The binder covers a largely helical face of regulatory protein GemA, where aromatic and aliphatic side chains lie among basic ones and neighbouring loops offer backbone groups for hydrogen bonding. It is a 70-residue minibinder that meets this surface mainly with two helices.

GemA target sequence: MKRCGFKVRSKKGARGQADDEQSKMIRGLWLELADRGVVQNRSEEALGAFVKRMTHVDALEWLSSAQASRVIEHLKKWRDRTTEAV

Starting binder sequence: QNPAYAGYSEDAIVILNAARMLYDQYGGSAPPEALRRLIRSLRRELERLLARRPDRTVRRSLRQLDRLLQ

The predicted pose of the binder on its target:
């Protein structure tokens, strides 16, 4: 007597995760800050460490939408307080 | 991550980390002119933290930013 096992997909509640546009904006602002000399390391690894220090979230893609908005707000403030060298 | 920052608000941690990064990069030389407004704004925020209570970590960071502005 033989039977096949069937996998039932478990249901997962959605979190208000950051969307692709917020993630792209964070990466873009990080690169702008690197271009202006605010951050010395433009790598994805350095951005992840910064985000983790600010939010306690281990990866950028795991940020909630609210967390991503807060990160964007801080990075924009820093960019706005720098002046492009003449 | 950094136990020296235990007990600080999220905003204070961001300010202290930004000040530390800038000092690590430019502490032995003048920073680019483009960064002076940012450095002054971070210094002002550290002054506000220090005005609320004595804090050796905040005071150290404030002195470090002052060196960058010299």
């Amino acid at each position: 007597m033989k039977r096949c096992g069937f996998k039932v997909r478990s249901k997962k509640g959605a979190r208000g995760q950051a969307d692709d546009e917020q993630s792209k904006m964070i990466r873009g602002l990080w690169l702008e800050l690197a271009d202006r000399g605010v951050v010395q390391n433009r790598s994805e690894e350095a951005l992840g460490a910064f985000v983790k220090r600010m939010t306690h979230v281990d990866a950028l893609e795991w940020l909630s939408s609210a967390q991503a908005s807060r990160v964007i707000e801080h990075l924009k403030k820093w960019r706005d307080r720098t002046t492009e060298a003449v | 991550q950094n136990p020296a920052y235990a007990g600080y608000s999220e905003d204070a941690i961001v300010i202290l980390n930004a000040a530390r990064m800038l000092y690590d990069q430019y502490g032995g030389s003048a920073p680019p002119e483009a960064l002076r407004r940012l450095i002054r704004s971070l210094r002002r925020e550290l002054e506000r933290l220090l005005a609320r209570r004595p804090d050796r970590t905040v005071r150290r960071s404030l002195r470090q930013l002052d060196r960058l502005l010299q």

The structures and outcomes are computed rather than measured, so each effect on binding is at best a plausible estimate. Every candidate is compared with the working design, the best sequence up to that point, and all substitutions are in the binder.

## Candidate 1: N17F

N17F scores far below the starting sequence, which remains the working design. The asparagine, in the first helix, rests against target R53, whereas the phenylalanine variant cannot be placed reliably on GemA. A rigid aromatic ring may be too bulky here, though there are no new contacts to confirm this.

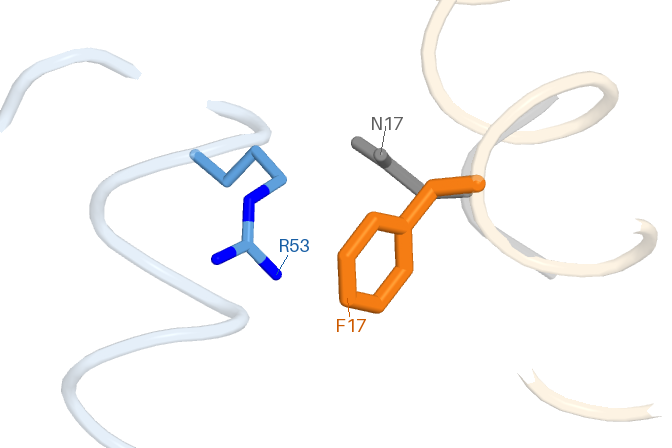
N17F laid onto the earlier pose near target R53, with the old side chain in gray, the new one in orange and the target in blue. Only one of the repeated predictions is pictured each time, with dashes for its possible hydrogen bonds; the description keeps to bonds found in a majority of the models.

## Candidate 2: A18I

A18I is superior by the score and is carried forward. Alanine in this first-helix position touches target W78, and isoleucine reaches R81 as well, plausibly filling space that a methyl group leaves empty.

The binder also shifts. Its D11 trades a hydrogen bond to target H74 for a salt bridge with K77, its V14 leaves target M54 and W78 for K77, and its I15 meets target R81.

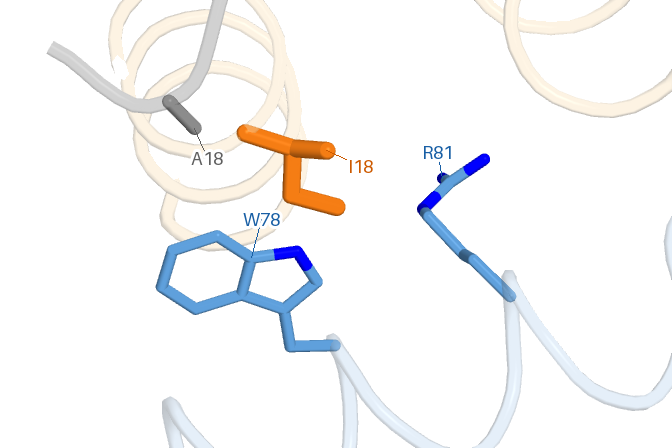
A18I beside target W78 and R81.

## Candidate 3: Q1N and Q25V

Together, Q1N and Q25V score far below the working design and are dropped. Binder Q1 only grazes the target, while Q25, in the first helix, hydrogen-bonds to the backbone of target V38 and Q40 and lies against V39 and Q40. The variant has no dependable binding mode. Valine's side chain cannot make those bonds, so it is the likelier cause, but the two substitutions are not separated.

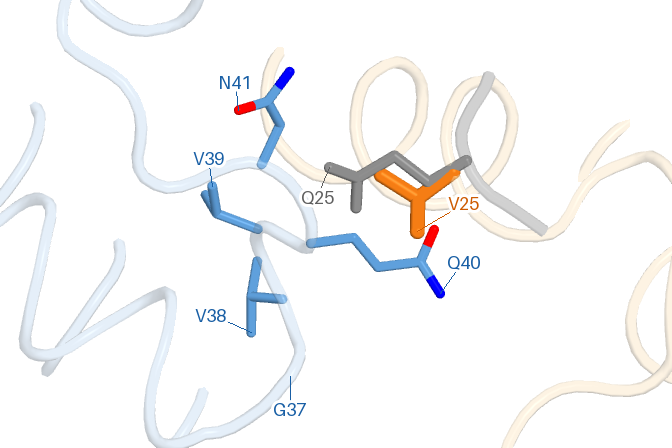
Q25V laid onto the earlier pose, with target residues G37 through N41.

## Candidate 4: I18S

With I18S, the candidate is far inferior by the score, and isoleucine stays. The packing against target W78 and R81 gives way to an uncertain placement of the whole binder. Isoleucine outranks both alanine and serine, which suggests that this site rewards nonpolar bulk and has little use for a small hydroxyl-bearing side chain.

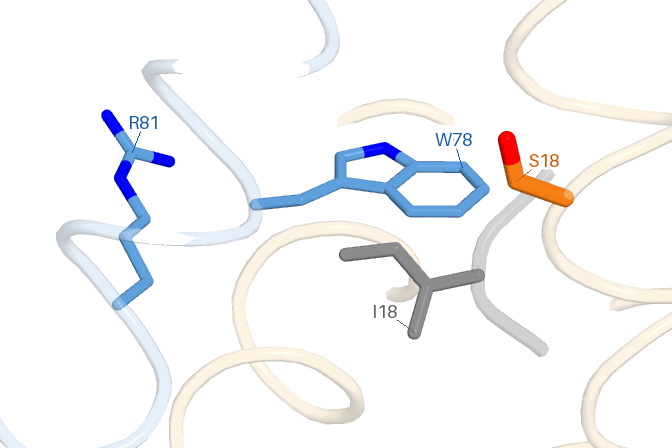
I18S beside target W78 and R81.

## Candidate 5: N2P and I15L

The pair N2P and I15L scores below the working design and is not kept. Binder N2, in the opening loop, hydrogen-bonds to the backbone of target R53, but proline lacks a donor and finds no lasting partner. In the first helix, leucine contacts target W78 where isoleucine contacted R81. The binder moves, and its N17 loses target H74 while gaining F50. Either the lost loop bond or the repacking could explain the decline.

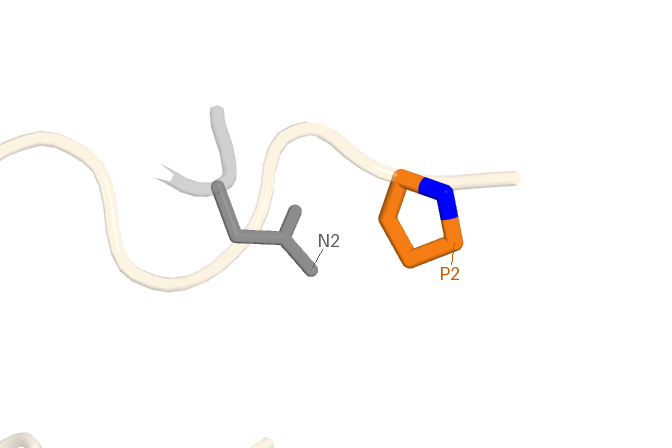
N2P with the old binder laid onto the new pose and no target residue near enough to draw.

## Candidate 6: P3L and V14S

Combining P3L with V14S is inferior by the score, so the working design stands. Binder P3 only brushes target H56, and leucine makes no consistent contact there. In the first helix, V14 lies against target H74 and K77; serine keeps H74 and hydrogen-bonds to W78. Binder I15 and N17 also lose contacts. The new bond may not repay the lost nonpolar packing, although P3L could contribute.

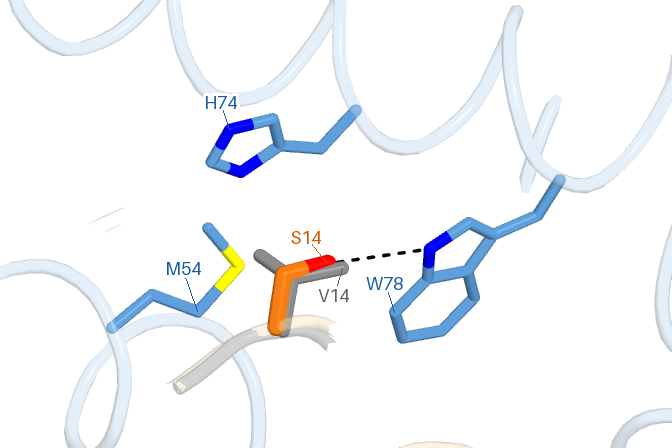
V14S with target M54, H74 and W78, the old binder laid onto the new pose.

## Candidate 7: M21W

M21W scores below the working design and is set aside. Methionine, in the first helix, sits against target W30 and W78, and tryptophan keeps both while adding F50. Elsewhere, binder D24 gains a salt bridge with target R53, but binder I18 and R20 lose their packing against target R81 and R53, respectively. A flexible chain may fit among these aromatic rings with less disturbance to its neighbours than a large indole.

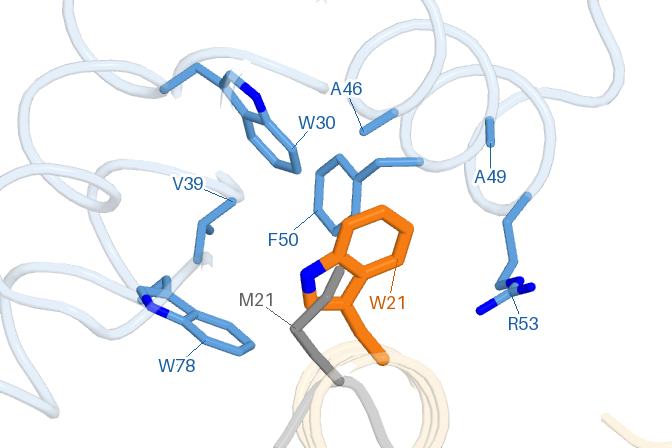
M21W among target residues including W30, F50, R53 and W78.

## Candidate 8: E45V

By the score, E45V is far inferior, and glutamate is retained. This second-helix residue forms a salt bridge with target R81, and with valine no trustworthy complex emerges. The charge pair probably helps position the helix, and valine's lower helical propensity may add to the cost.

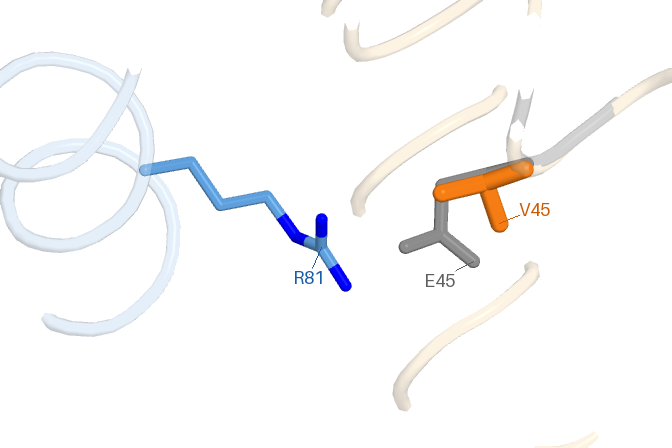
E45V laid onto the earlier pose beside target R81.

## Candidate 9: L35A

L35A scores above the working design and replaces it. Leucine, in the second helix, presses on target G37, whereas alanine only skims R36, G37 and V38. The binder resettles: its V14 returns to target M54 and W78 and its Y26 packs against target G37, while its D11 and V14 lose target K77 and its I15 loses R81. Less bulk beside the target loop may let the rest of the interface sit better.

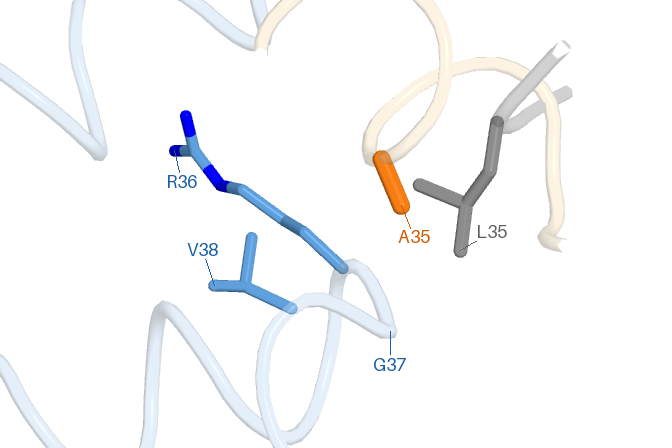
L35A next to target R36, G37 and V38.

## Candidate 10: Q25T

Q25T falls far below the working design in score and is discarded. Glutamine bonds to the backbone of target V38 and Q40, and the threonine variant yields no reliable arrangement. Like the valine tried earlier, threonine is short and branched. Polarity alone therefore seems insufficient, and reaching this loop may take glutamine's length and amide group.

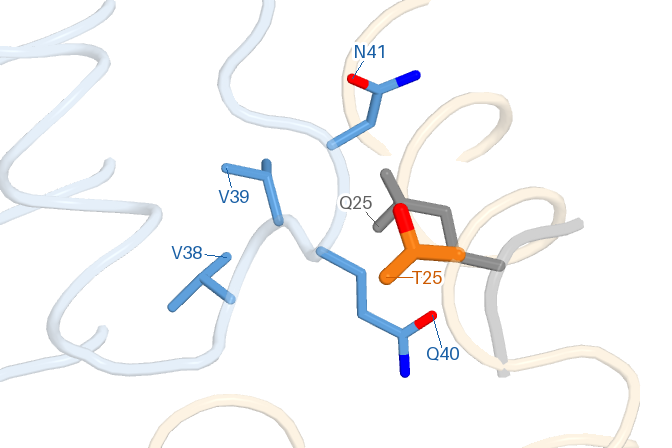
Q25T with target V38, V39, Q40 and N41.

## Candidate 11: V14L and E33L

The candidate carrying V14L and E33L is inferior by the score and goes no further. Leucine at binder position 14 touches the same target residues as valine, M54, H74 and W78. Position 33, in the second helix, has no persistent target contact before or after. Binder N17 and I18 gain packing, while binder R37 loses a hydrogen bond to the backbone of target T82. These mixed changes do not clearly explain the result.

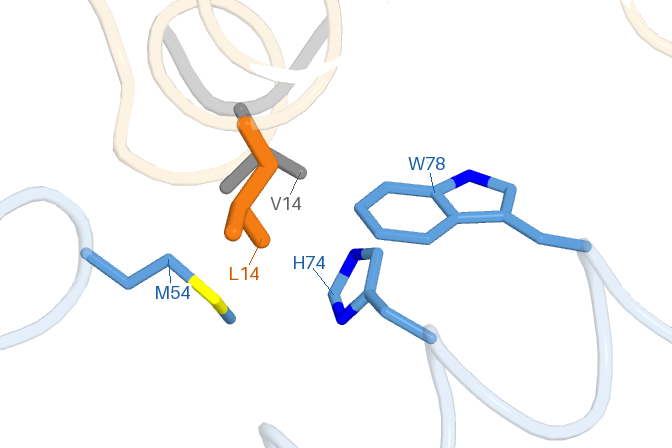
V14L against target M54, H74 and W78.

## Candidate 12: N17I

N17I is superior by the score and joins the working design. Asparagine by now makes only glancing contact with target R53, while isoleucine nestles against F50, R53 and M54. A medium-sized aliphatic group plausibly suits this patch, which includes the hydrocarbon stem of the arginine. The contrast with phenylalanine suggests that shape matters too, although that substitution was made in a different background.

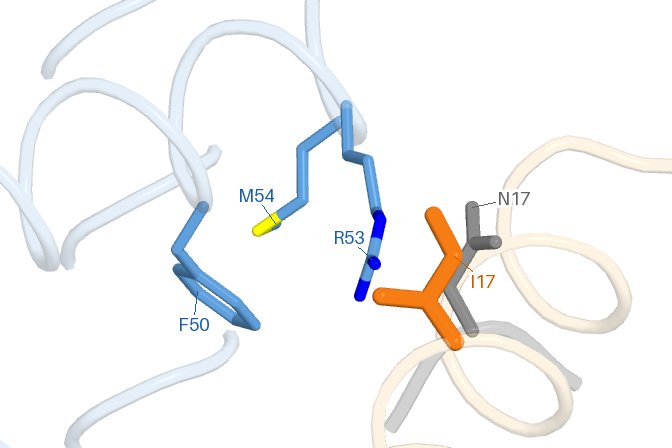
N17I with target F50, R53 and M54.

## Candidate 13: V14D

V14D scores below the working design, which keeps its valine. Aspartate forms a salt bridge with target R70 and both touches and hydrogen-bonds to H74, but gives up valine's contacts with M54 and W78. As with serine, new polar bonds appear to be a poor exchange for nonpolar packing, perhaps because the side chain must shed water to make them.

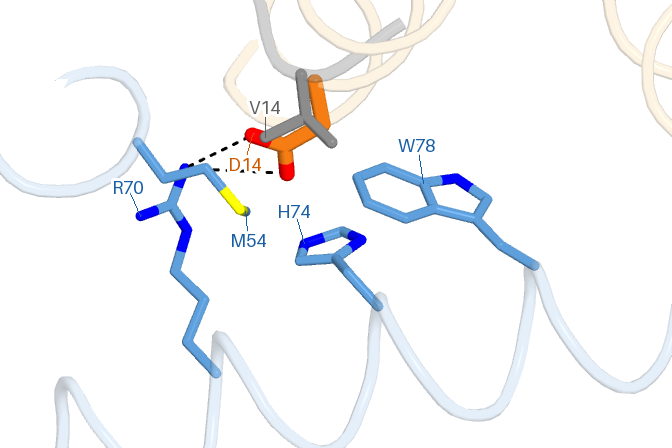
V14D amid target M54, R70, H74 and W78.

## Candidate 14: D11Y

D11Y is inferior by the score, and by a wide margin, so aspartate stays. In this first-helix position, aspartate lightly touches target H74, and tyrosine does little more with H74 and R81. Binder M21 loses contact with target V38. Removing a negative charge near basic target residues may be costly, but the contacts do not account for so large a drop.

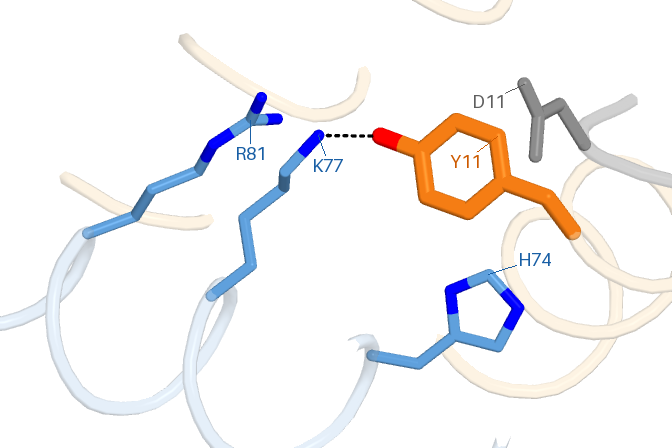
D11Y near target H74, K77 and R81.

## Candidate 15: Y26F and L38A

Y26F and L38A together score above the working design, and both are adopted. Without its hydroxyl, the ring at first-helix position 26 loses the hydrogen bond and packing with target G37 but stays against Q40. In the second helix, leucine touched target V38, W78 and R81; alanine lies against R81 and T82, with a backbone-to-backbone hydrogen bond to R81.

Binder E10 gains a hydrogen bond to target H74, and binder D11 a salt bridge with target K77, while binder V14, M21 and L22 lose some packing. The smaller side chain may allow the helix a closer approach, but neither substitution can be credited alone.

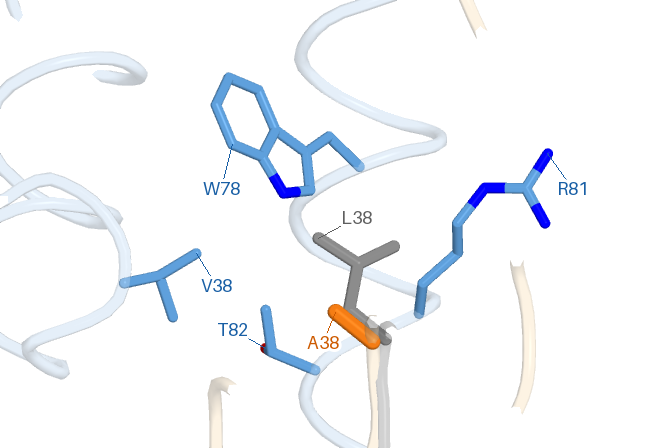
L38A with target V38, W78, R81 and T82.

## Candidate 16: I15Y and I17R

I15Y with I17R scores far below the working design, and neither is kept. Binder I15 scarcely reaches target R81, while I17 is seated against target F50, R53 and M54. The variant has no credible docked position. Arginine would put a positive charge on a mostly nonpolar patch beside target R53, a plausible penalty, though the bulky tyrosine may share responsibility.

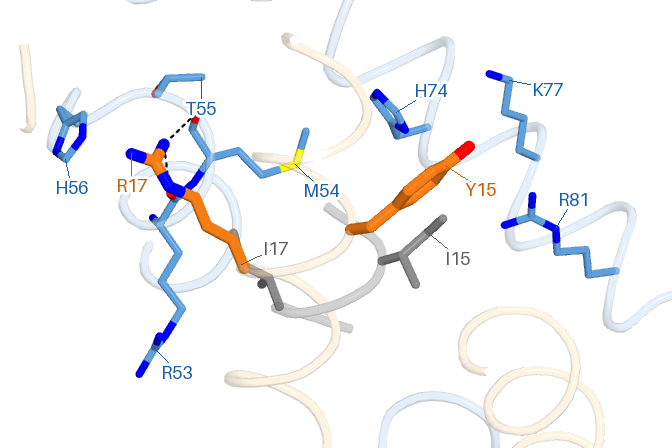
I17R and I15Y with target residues including R53, M54, H74, K77 and R81.

## The resulting design

Candidate 15 is the best overall and scores far above the start, with a confidently predicted interface. It carries N17I, A18I, Y26F, L35A and L38A.

Final binder sequence: QNPAYAGYSEDAIVILIIARMLYDQFGGSAPPEAARRAIRSLRRELERLLARRPDRTVRRSLRQLDRLLQ

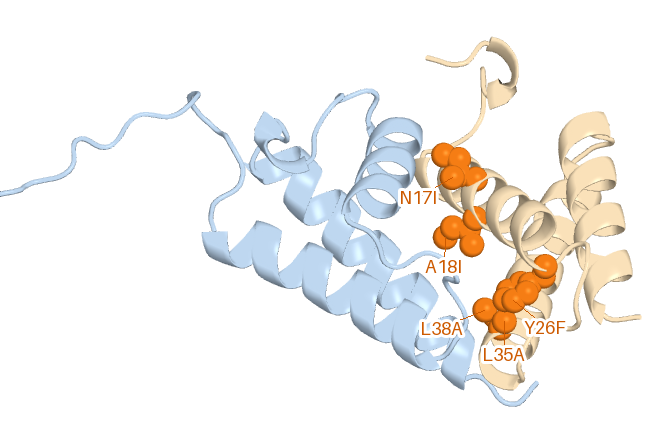
The whole final complex, with GemA in pale blue, the binder in pale orange and the side chains that differ from the start as orange spheres.

The predictions favor a core of moderately sized nonpolar side chains on the binder's first helix: V14 against target M54 and H74, I17 against target F50, R53 and M54, I18 against target F50 and W78, and M21 against target W30, V39 and W78.

Around that core, they favor specific polar partners. Binder Q25 supplies a long amide for the backbone of target V38 and Q40, and the binder's acidic E10, D11 and E45 pair with target R70, K77 and R81, respectively. Where the second helix passes close to GemA, small residues are preferred: alanine at binder position 35 and, in company with F26, at 38.

The changes to avoid are large aromatics at binder positions 11, 17 and 21, polar or charged groups in the core, short branched residues at 25, and loss of the acid at 45. An added hydrogen bond or salt bridge does not by itself improve predicted binding when it displaces well-fitted nonpolar packing.